# Side-chain replacements in a minibinder against a DUF779 protein

A phenylalanine sits just past the end of a strand in the target, a DUF779 domain-containing protein from Curtobacterium, with a glutamate and a proline nearby. The binder is a helical miniprotein of 68 residues. All structures and binding outcomes here come from computation, and none has been measured.

Target sequence: MKSIEALRMPRPGERAIVDALADVAQGESTNALRQQAATMLVAANCGCGCGSFNVSLTEPVPAAAAEEVPTLVSSEPAIEVLPVFSPSGRLASVEVTYFLDEARGVPAPGSLMLGPSG

Starting binder: QSKYQYFKDQLKNSDVETPEEVEEWMEERLEDFEEWLISQGYSEEYRDYAVSLMRRFLRLGLSARLNQ

Co-folded model of the target and the binder:
């Protein structure tokens, strides 16, 4: 049986991380991602405690251009926060990866820096 | 999304040590990933985006391990 996860309102940390991604986005994708963030609902991606989450956008919102949205990273602990967009430019998930340490949920945006350009 | 968890696990279990091994390991994983994207019907433009994003992800993970 597939795991059934109810959609819920984003937690403050989840909202903050998507807002941080919007803040570093380029061009029109800043406003697009802010509008997506304002209407998004959240489902947990896994139960591993990593902080990754799936996003559902049920309202009409502008598309982001995925190449205009960088990742956020940390070197200690080694973390990447990676926004994954659908082909239509709608945020589909936020992948939070702790490369070396045990996962501790969504990191605070202030602990992160701009990731490499894609 | 479960593709990122799959590649997180692959990173964890990798034992590459030389730059040549790193590049070979990464390209094999990215080839598999692109084959999966093709099977799902994604356009070439989207596949280019997704592969470049996965390449960056794998490089960051390998770099973190090598600098440990």

Binder helices 1 and 3 face the site around that phenylalanine, target Phe99. Each variant is built on and compared with the parent, the best design so far. Replacements are always in the binder.

## 1. p.Phe57Met

Binder Phe57, in helix 3, rests against target Leu82, Thr97 and Phe99. With methionine here, predicted binding is much weaker. The model cannot place the binder reliably, so the new contacts are unknown. A flexible chain probably fills this space less well than a flat ring.

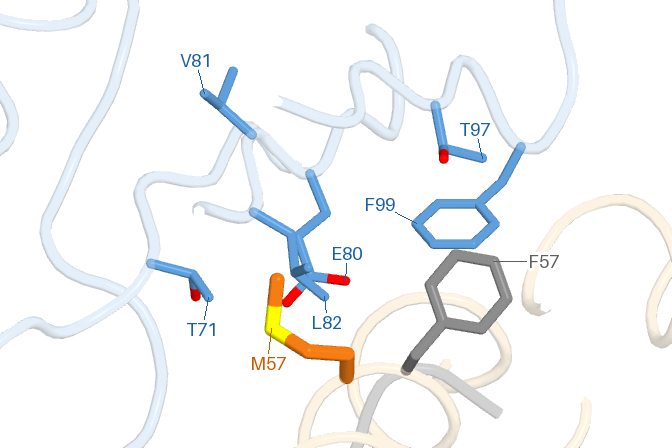
The p.Phe57Met variant laid onto the parent's pose near target Leu82, Thr97 and Phe99, with the old side chain gray, the new one orange and target residues blue. These views use one predicted model apiece and draw its polar contacts as dashes; the description keeps to bonds found in a majority of the models.

## 2. p.Tyr46Asn

In helix 3, binder Tyr46 hydrogen-bonds to the backbone of target Phe85 and lies against Ser86 and Pro87. The replacement makes predicted binding far weaker, and no dependable pose emerges. Asparagine can form hydrogen bonds, but likely lacks the reach and the broad face of tyrosine.

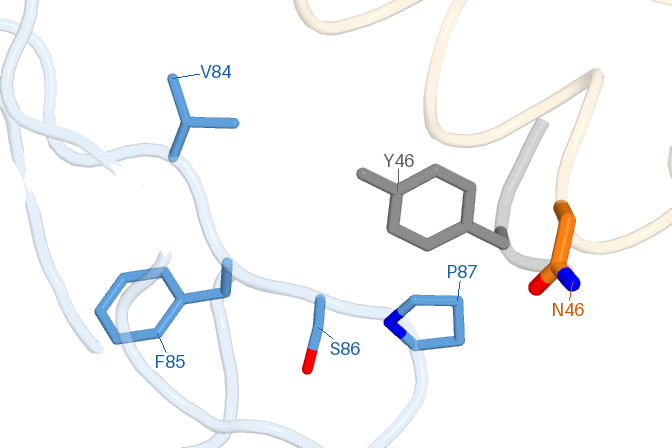
The p.Tyr46Asn replacement beside target Phe85, Ser86 and Pro87.

## 3. p.Lys3Ile

Binder Lys3, early in helix 1, has no lasting contact with the target. Predicted binding is stronger with isoleucine, and this variant becomes the parent. Ile3 makes no lasting contact either, so the interface does not explain the gain.

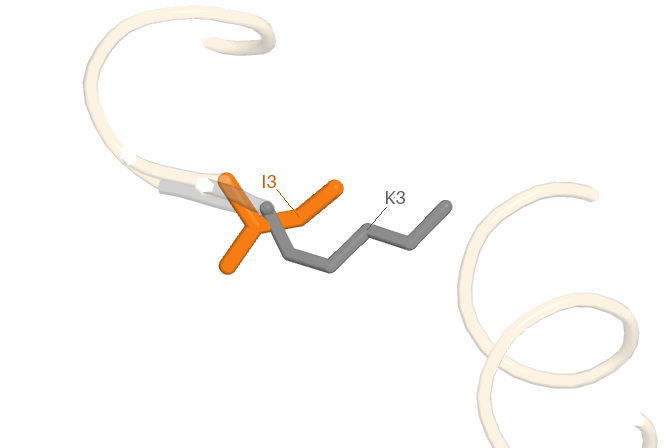
The p.Lys3Ile replacement, with no target residue close enough to draw.

## 4. p.Ile3Pro/p.Leu60Arg

Binder Ile3 is off the interface, while Leu60 in helix 3 touches target Glu80 and Phe99. Predicted binding is about unchanged, and the parent stays. Pro3 remains clear of the target, and Arg60 keeps the leucine's partners while adding a salt bridge to Glu80. The charge pair may gain little after the cost of shedding water, or the proline may mask a benefit.

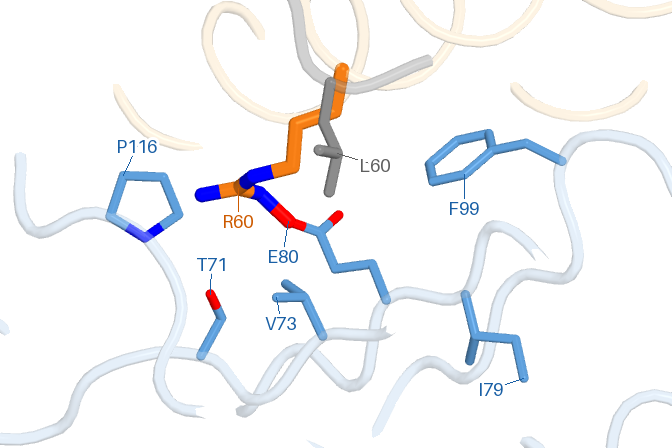
The p.Leu60Arg replacement near target Glu80, Phe99 and Pro116.

## 5. p.Tyr46Leu

Leucine replaces binder Tyr46, which in this parent bonds to the target's Phe85 backbone and covers Pro87. Predicted binding becomes much weaker, with no trustworthy pose. Leucine has neither a ring nor a hydrogen-bonding group, which suggests that hydrophobicity alone is insufficient here.

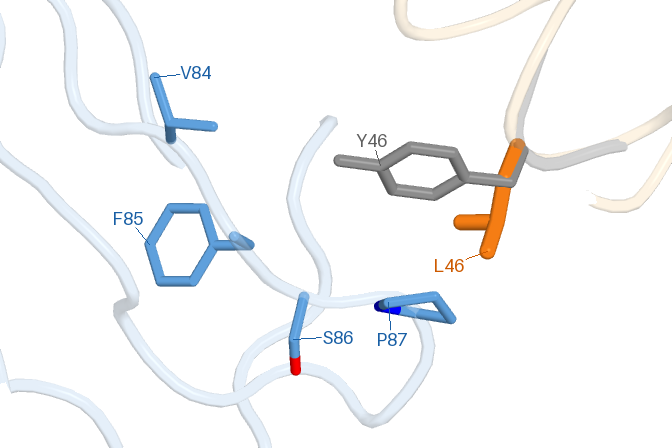
The p.Tyr46Leu variant laid onto the parent's pose beside target Phe85, Ser86 and Pro87.

## 6. p.Tyr49Phe/p.Phe57Trp

Both positions lie in binder helix 3, where Tyr49 touches target Ala66 and Phe57 meets Thr97 and Phe99. Together the replacements give far weaker predicted binding and an uncertain placement. Tryptophan may be too bulky, or the hydroxyl of Tyr49, which could supply the starting design's bond to the target's Phe85 backbone, may be missed. The effects cannot be separated.

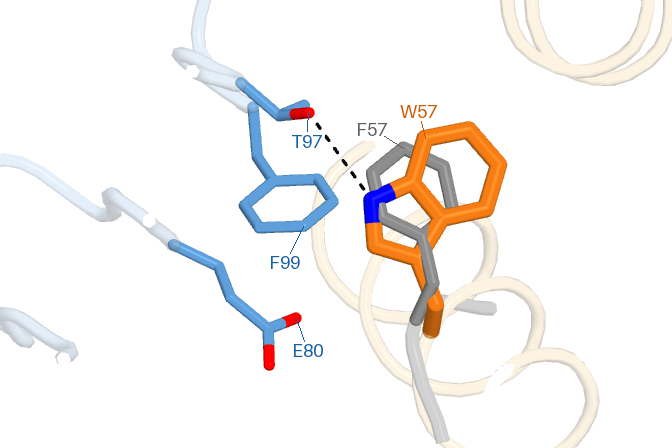
The p.Phe57Trp replacement beside target Glu80, Thr97 and Phe99.

## 7. p.Leu60Ile

Binder Leu60, against target Glu80 and Phe99, is exchanged for its isomer. The result is stronger predicted binding, and Ile60 is carried forward. It keeps those partners and also reaches target Pro116, as leucine did in the starting design. Branching nearer the backbone may give a steadier nonpolar fit between the proline and the aromatic ring.

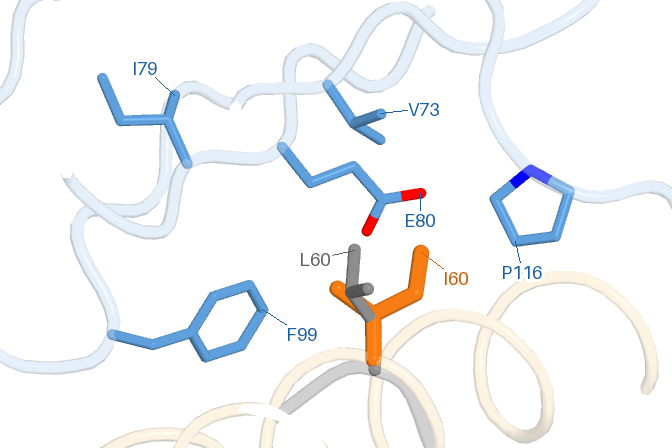
The p.Leu60Ile replacement among target Glu80, Phe99 and Pro116.

## 8. p.Glu24Ala

Binder Glu24 sits in helix 2 without a steady target partner. Alanine leaves predicted binding essentially the same and is not kept. It also stays off the interface, so the charge here appears to matter little.

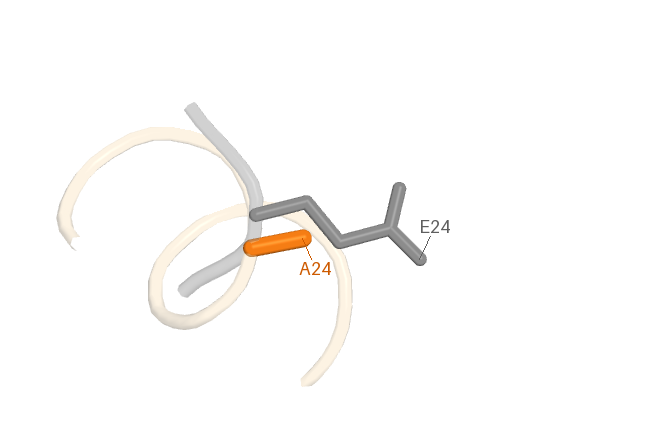
The p.Glu24Ala replacement, with no target residue within drawing range.

## 9. p.Met26Ile/p.Ile60Arg

Binder Met26, in helix 2, makes no regular target contact, whereas Ile60 touches target Glu80, Phe99 and Pro116. This pair has weaker predicted binding than the parent.

Ile26 stays clear of the target, and Arg60 retains the isoleucine's partners while forming a salt bridge with Glu80. Binder Lys8 leaves target Phe99 for a salt bridge with Glu95 and hydrogen bonds to Ser52 and the Val96 backbone. Binder Arg56 stops packing on target Pro116. The new polar contacts may not repay the lost packing, though Ile26 could also disturb the binder's fold.

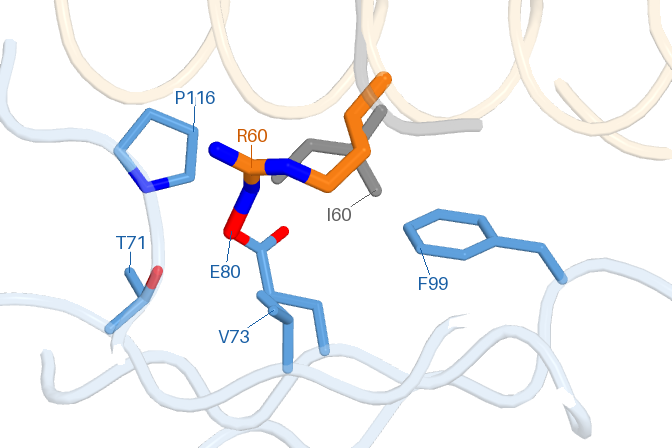
The p.Ile60Arg replacement near target Glu80, Phe99 and Pro116.

## 10. p.Ser2Tyr/p.Phe57Asn

Binder Ser2, in the loop before helix 1, hydrogen-bonds to target Glu95, and Phe57 lies against Thr97 and Phe99. Predicted binding is far weaker, and the model finds no convincing pose. A small polar amide is probably a poor substitute for the ring at 57, but the bulky Tyr2 may contribute too.

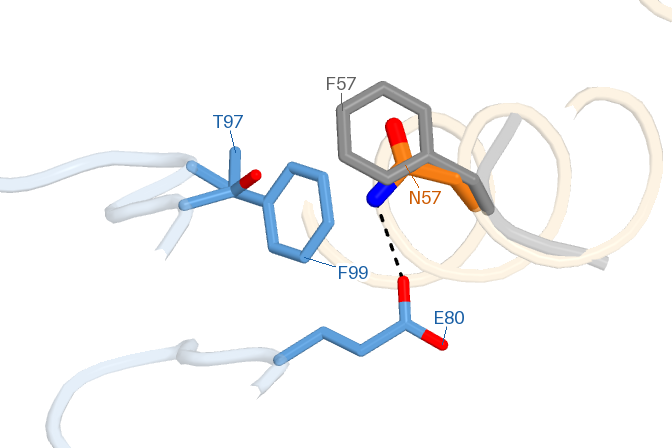
The p.Phe57Asn replacement beside target Glu80, Thr97 and Phe99.

## 11. p.Ser2Arg/p.Lys8Ile

Here the replacements take out binder Ser2, bonded to target Glu95, and helix 1 residue Lys8, which lies along target Thr97 and Phe99. Much weaker predicted binding follows, without a reliable pose. Isoleucine lacks lysine's reach and charge, and arginine may not fit where serine does. Either could be responsible.

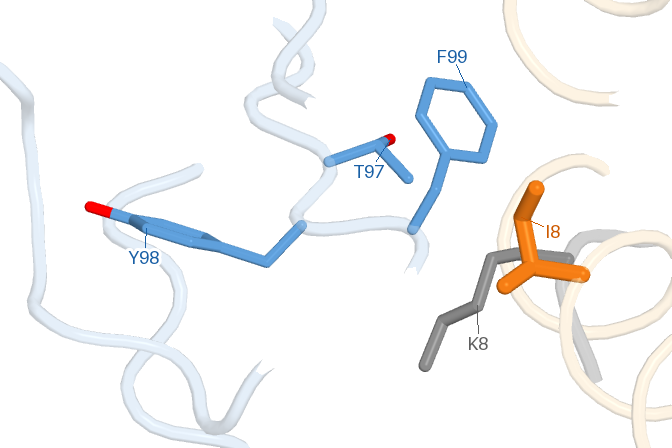
Binder p.Lys8Ile, with the variant laid onto the parent's pose near target Thr97, Tyr98 and Phe99.

## 12. p.Ile60Asn

Binder Ile60 packs against target Glu80, Phe99 and Pro116. Asparagine makes predicted binding weaker. It hydrogen-bonds to Glu80 but gives up the isoleucine's packing, and binder Arg56 no longer rests on Pro116. With no other replacement involved, this suggests that nonpolar fit is worth more here than that hydrogen bond.

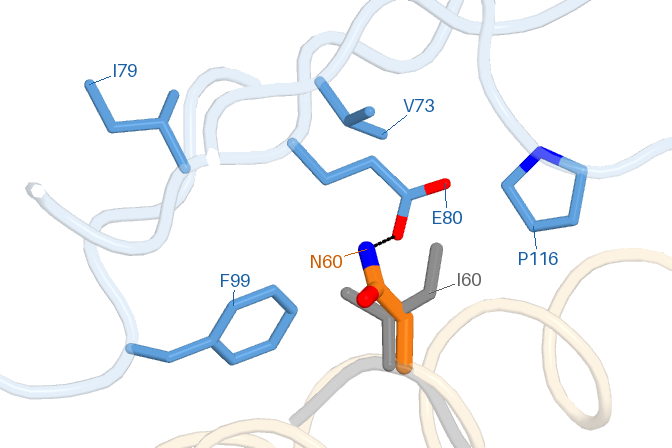
The p.Ile60Asn replacement among target Glu80, Phe99 and Pro116.

## 13. p.Gln5Phe/p.Gln68Asn

Binder Gln5, in helix 1, has no steady partner in this parent, and the C-terminal Gln68 touches target Leu100. For the pair, predicted binding is much weaker. Phe5 settles against target Cys46 and Cys48, Asn68 still meets Leu100, and binder Lys8 loses target Phe99. The new ring might shift helix 1, but the contacts do not clearly explain so large a loss.

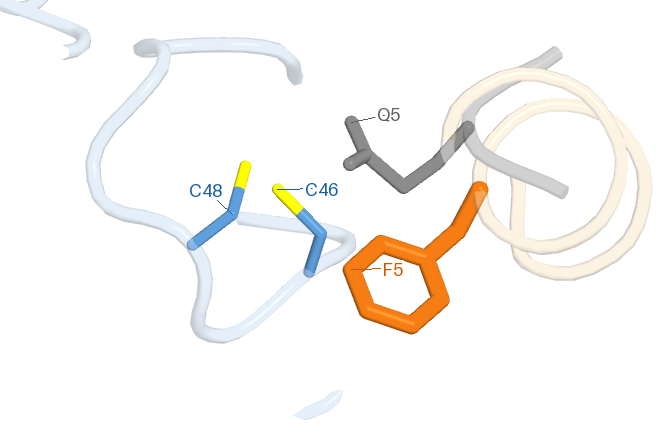
The p.Gln5Phe replacement next to target Cys46 and Cys48.

## 14. p.Tyr4Trp/p.Arg56Ile

In helix 1, binder Tyr4 lies across target Leu82, Val84 and Glu95. In helix 3, Arg56 rests on target Pro116 and hydrogen-bonds to its backbone. Replacing both leaves predicted binding far weaker and the pose unresolved. Tryptophan may crowd the strands, and an isoleucine side chain cannot donate a hydrogen bond, but neither effect is isolated.

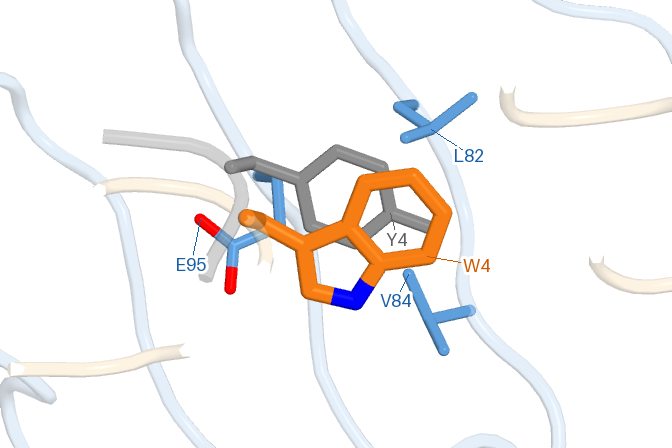
The p.Tyr4Trp replacement over target Leu82, Val84 and Glu95.

## 15. p.Trp36Tyr/p.Arg65Lys

Binder Trp36, in helix 2, has no persistent target contact, while Arg65 in helix 3 leans on target Leu100. Predicted binding comes out stronger, and both replacements enter the parent. Tyr36 stays off the interface and Lys65 only grazes Leu100. The contacts offer no explanation, and neither replacement can be credited alone.

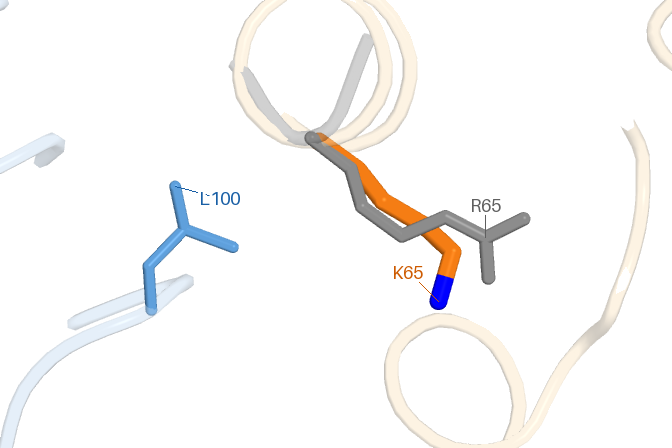
The p.Arg65Lys replacement near target Leu100.

## 16. p.Met26Ile/p.Ile60Arg

The pair from variant 9 is applied to the new parent, where binder Met26 is off the interface and Ile60 meets target Glu80, Phe99 and Pro116. This time predicted binding is much weaker.

Ile26 again makes no steady contact. Arg60 touches target Val73 and Phe99 and bonds to the Ser74 backbone, with no salt bridge to Glu80. Binder Lys8 trades partners as in variant 9, Arg56 loses its packing on target Pro116, and Ser2 loses its bond to target Glu95. The long arginine seems to lack one settled position, although Ile26 may share the blame.

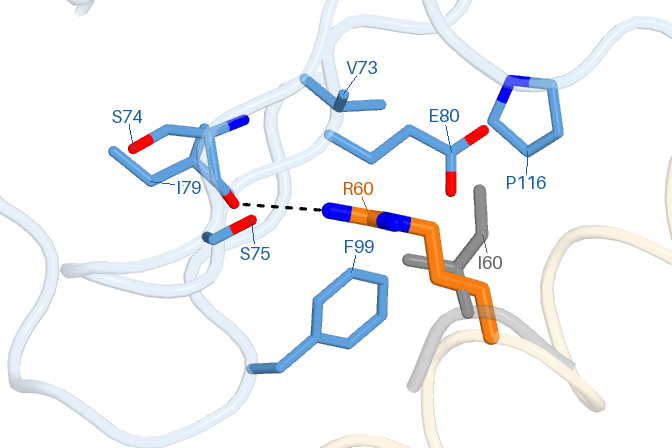
The p.Ile60Arg replacement near target Val73, Ser74, Glu80 and Phe99.

## 17. p.Tyr46Met

Binder Tyr46 bonds to the target's Phe85 backbone and covers Ser86 and Pro87. Methionine gives far weaker predicted binding. Met46 keeps only Pro87, and elsewhere binder Ser2 loses its bond to target Glu95, Tyr4 leaves target Val84, and Arg56 stops packing on target Pro116. Tyrosine's ring and hydrogen bond together probably help position the whole binder.

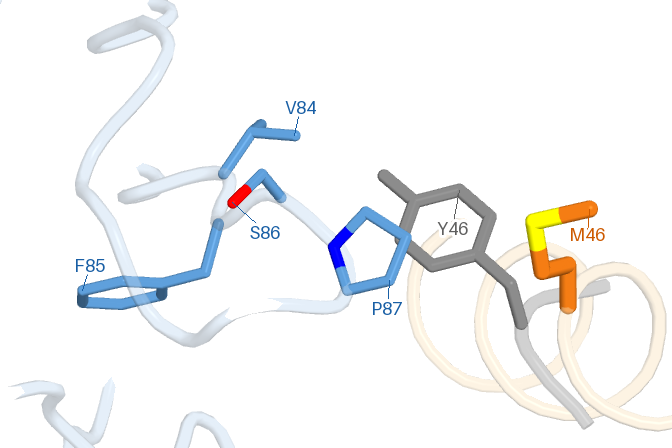
The p.Tyr46Met replacement beside target Phe85, Ser86 and Pro87.

## The resulting design

The best design overall is variant 15, which carries p.Lys3Ile/p.Trp36Tyr/p.Leu60Ile/p.Arg65Lys. Its predicted binding is much stronger than that of the starting binder, and its interface is modelled with confidence.

Final binder: QSIYQYFKDQLKNSDVETPEEVEEWMEERLEDFEEYLISQGYSEEYRDYAVSLMRRFLRIGLSAKLNQ

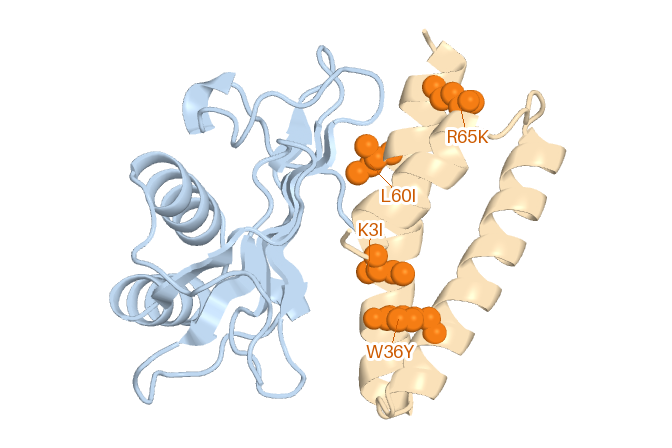
The whole final complex, with the target pale blue, the binder pale orange and side chains that differ from the start as orange spheres.

## What this target wants from a binder

The predictions favor tyrosine at binder position 46, bonded to the target's Phe85 backbone and covering Pro87, and phenylalanine at 57, against target Thr97 and Phe99. At 60 they favor a compact, branched nonpolar side chain among target Glu80, Phe99 and Pro116, with isoleucine the best tried.

They also support keeping binder Ser2 for its bond to target Glu95, Tyr4 over the strands, Lys8 along Thr97 and Phe99, and Tyr49 and Arg56 for their backbone hydrogen bonds. That evidence is less direct, since these were only replaced in pairs. Binder Leu53 on target Leu82 and Ala64 on target Leu100 add nonpolar packing but are untested.

The predictions argue against removing the rings at 46 or 57, and against trading packing at 60 for a polar contact with target Glu80. Extra bulk at binder positions 4, 5 or 57 is suspect, though never tested alone. Positions off the interface remain worth exploring, as Ile3 strengthens predicted binding without a steady target contact.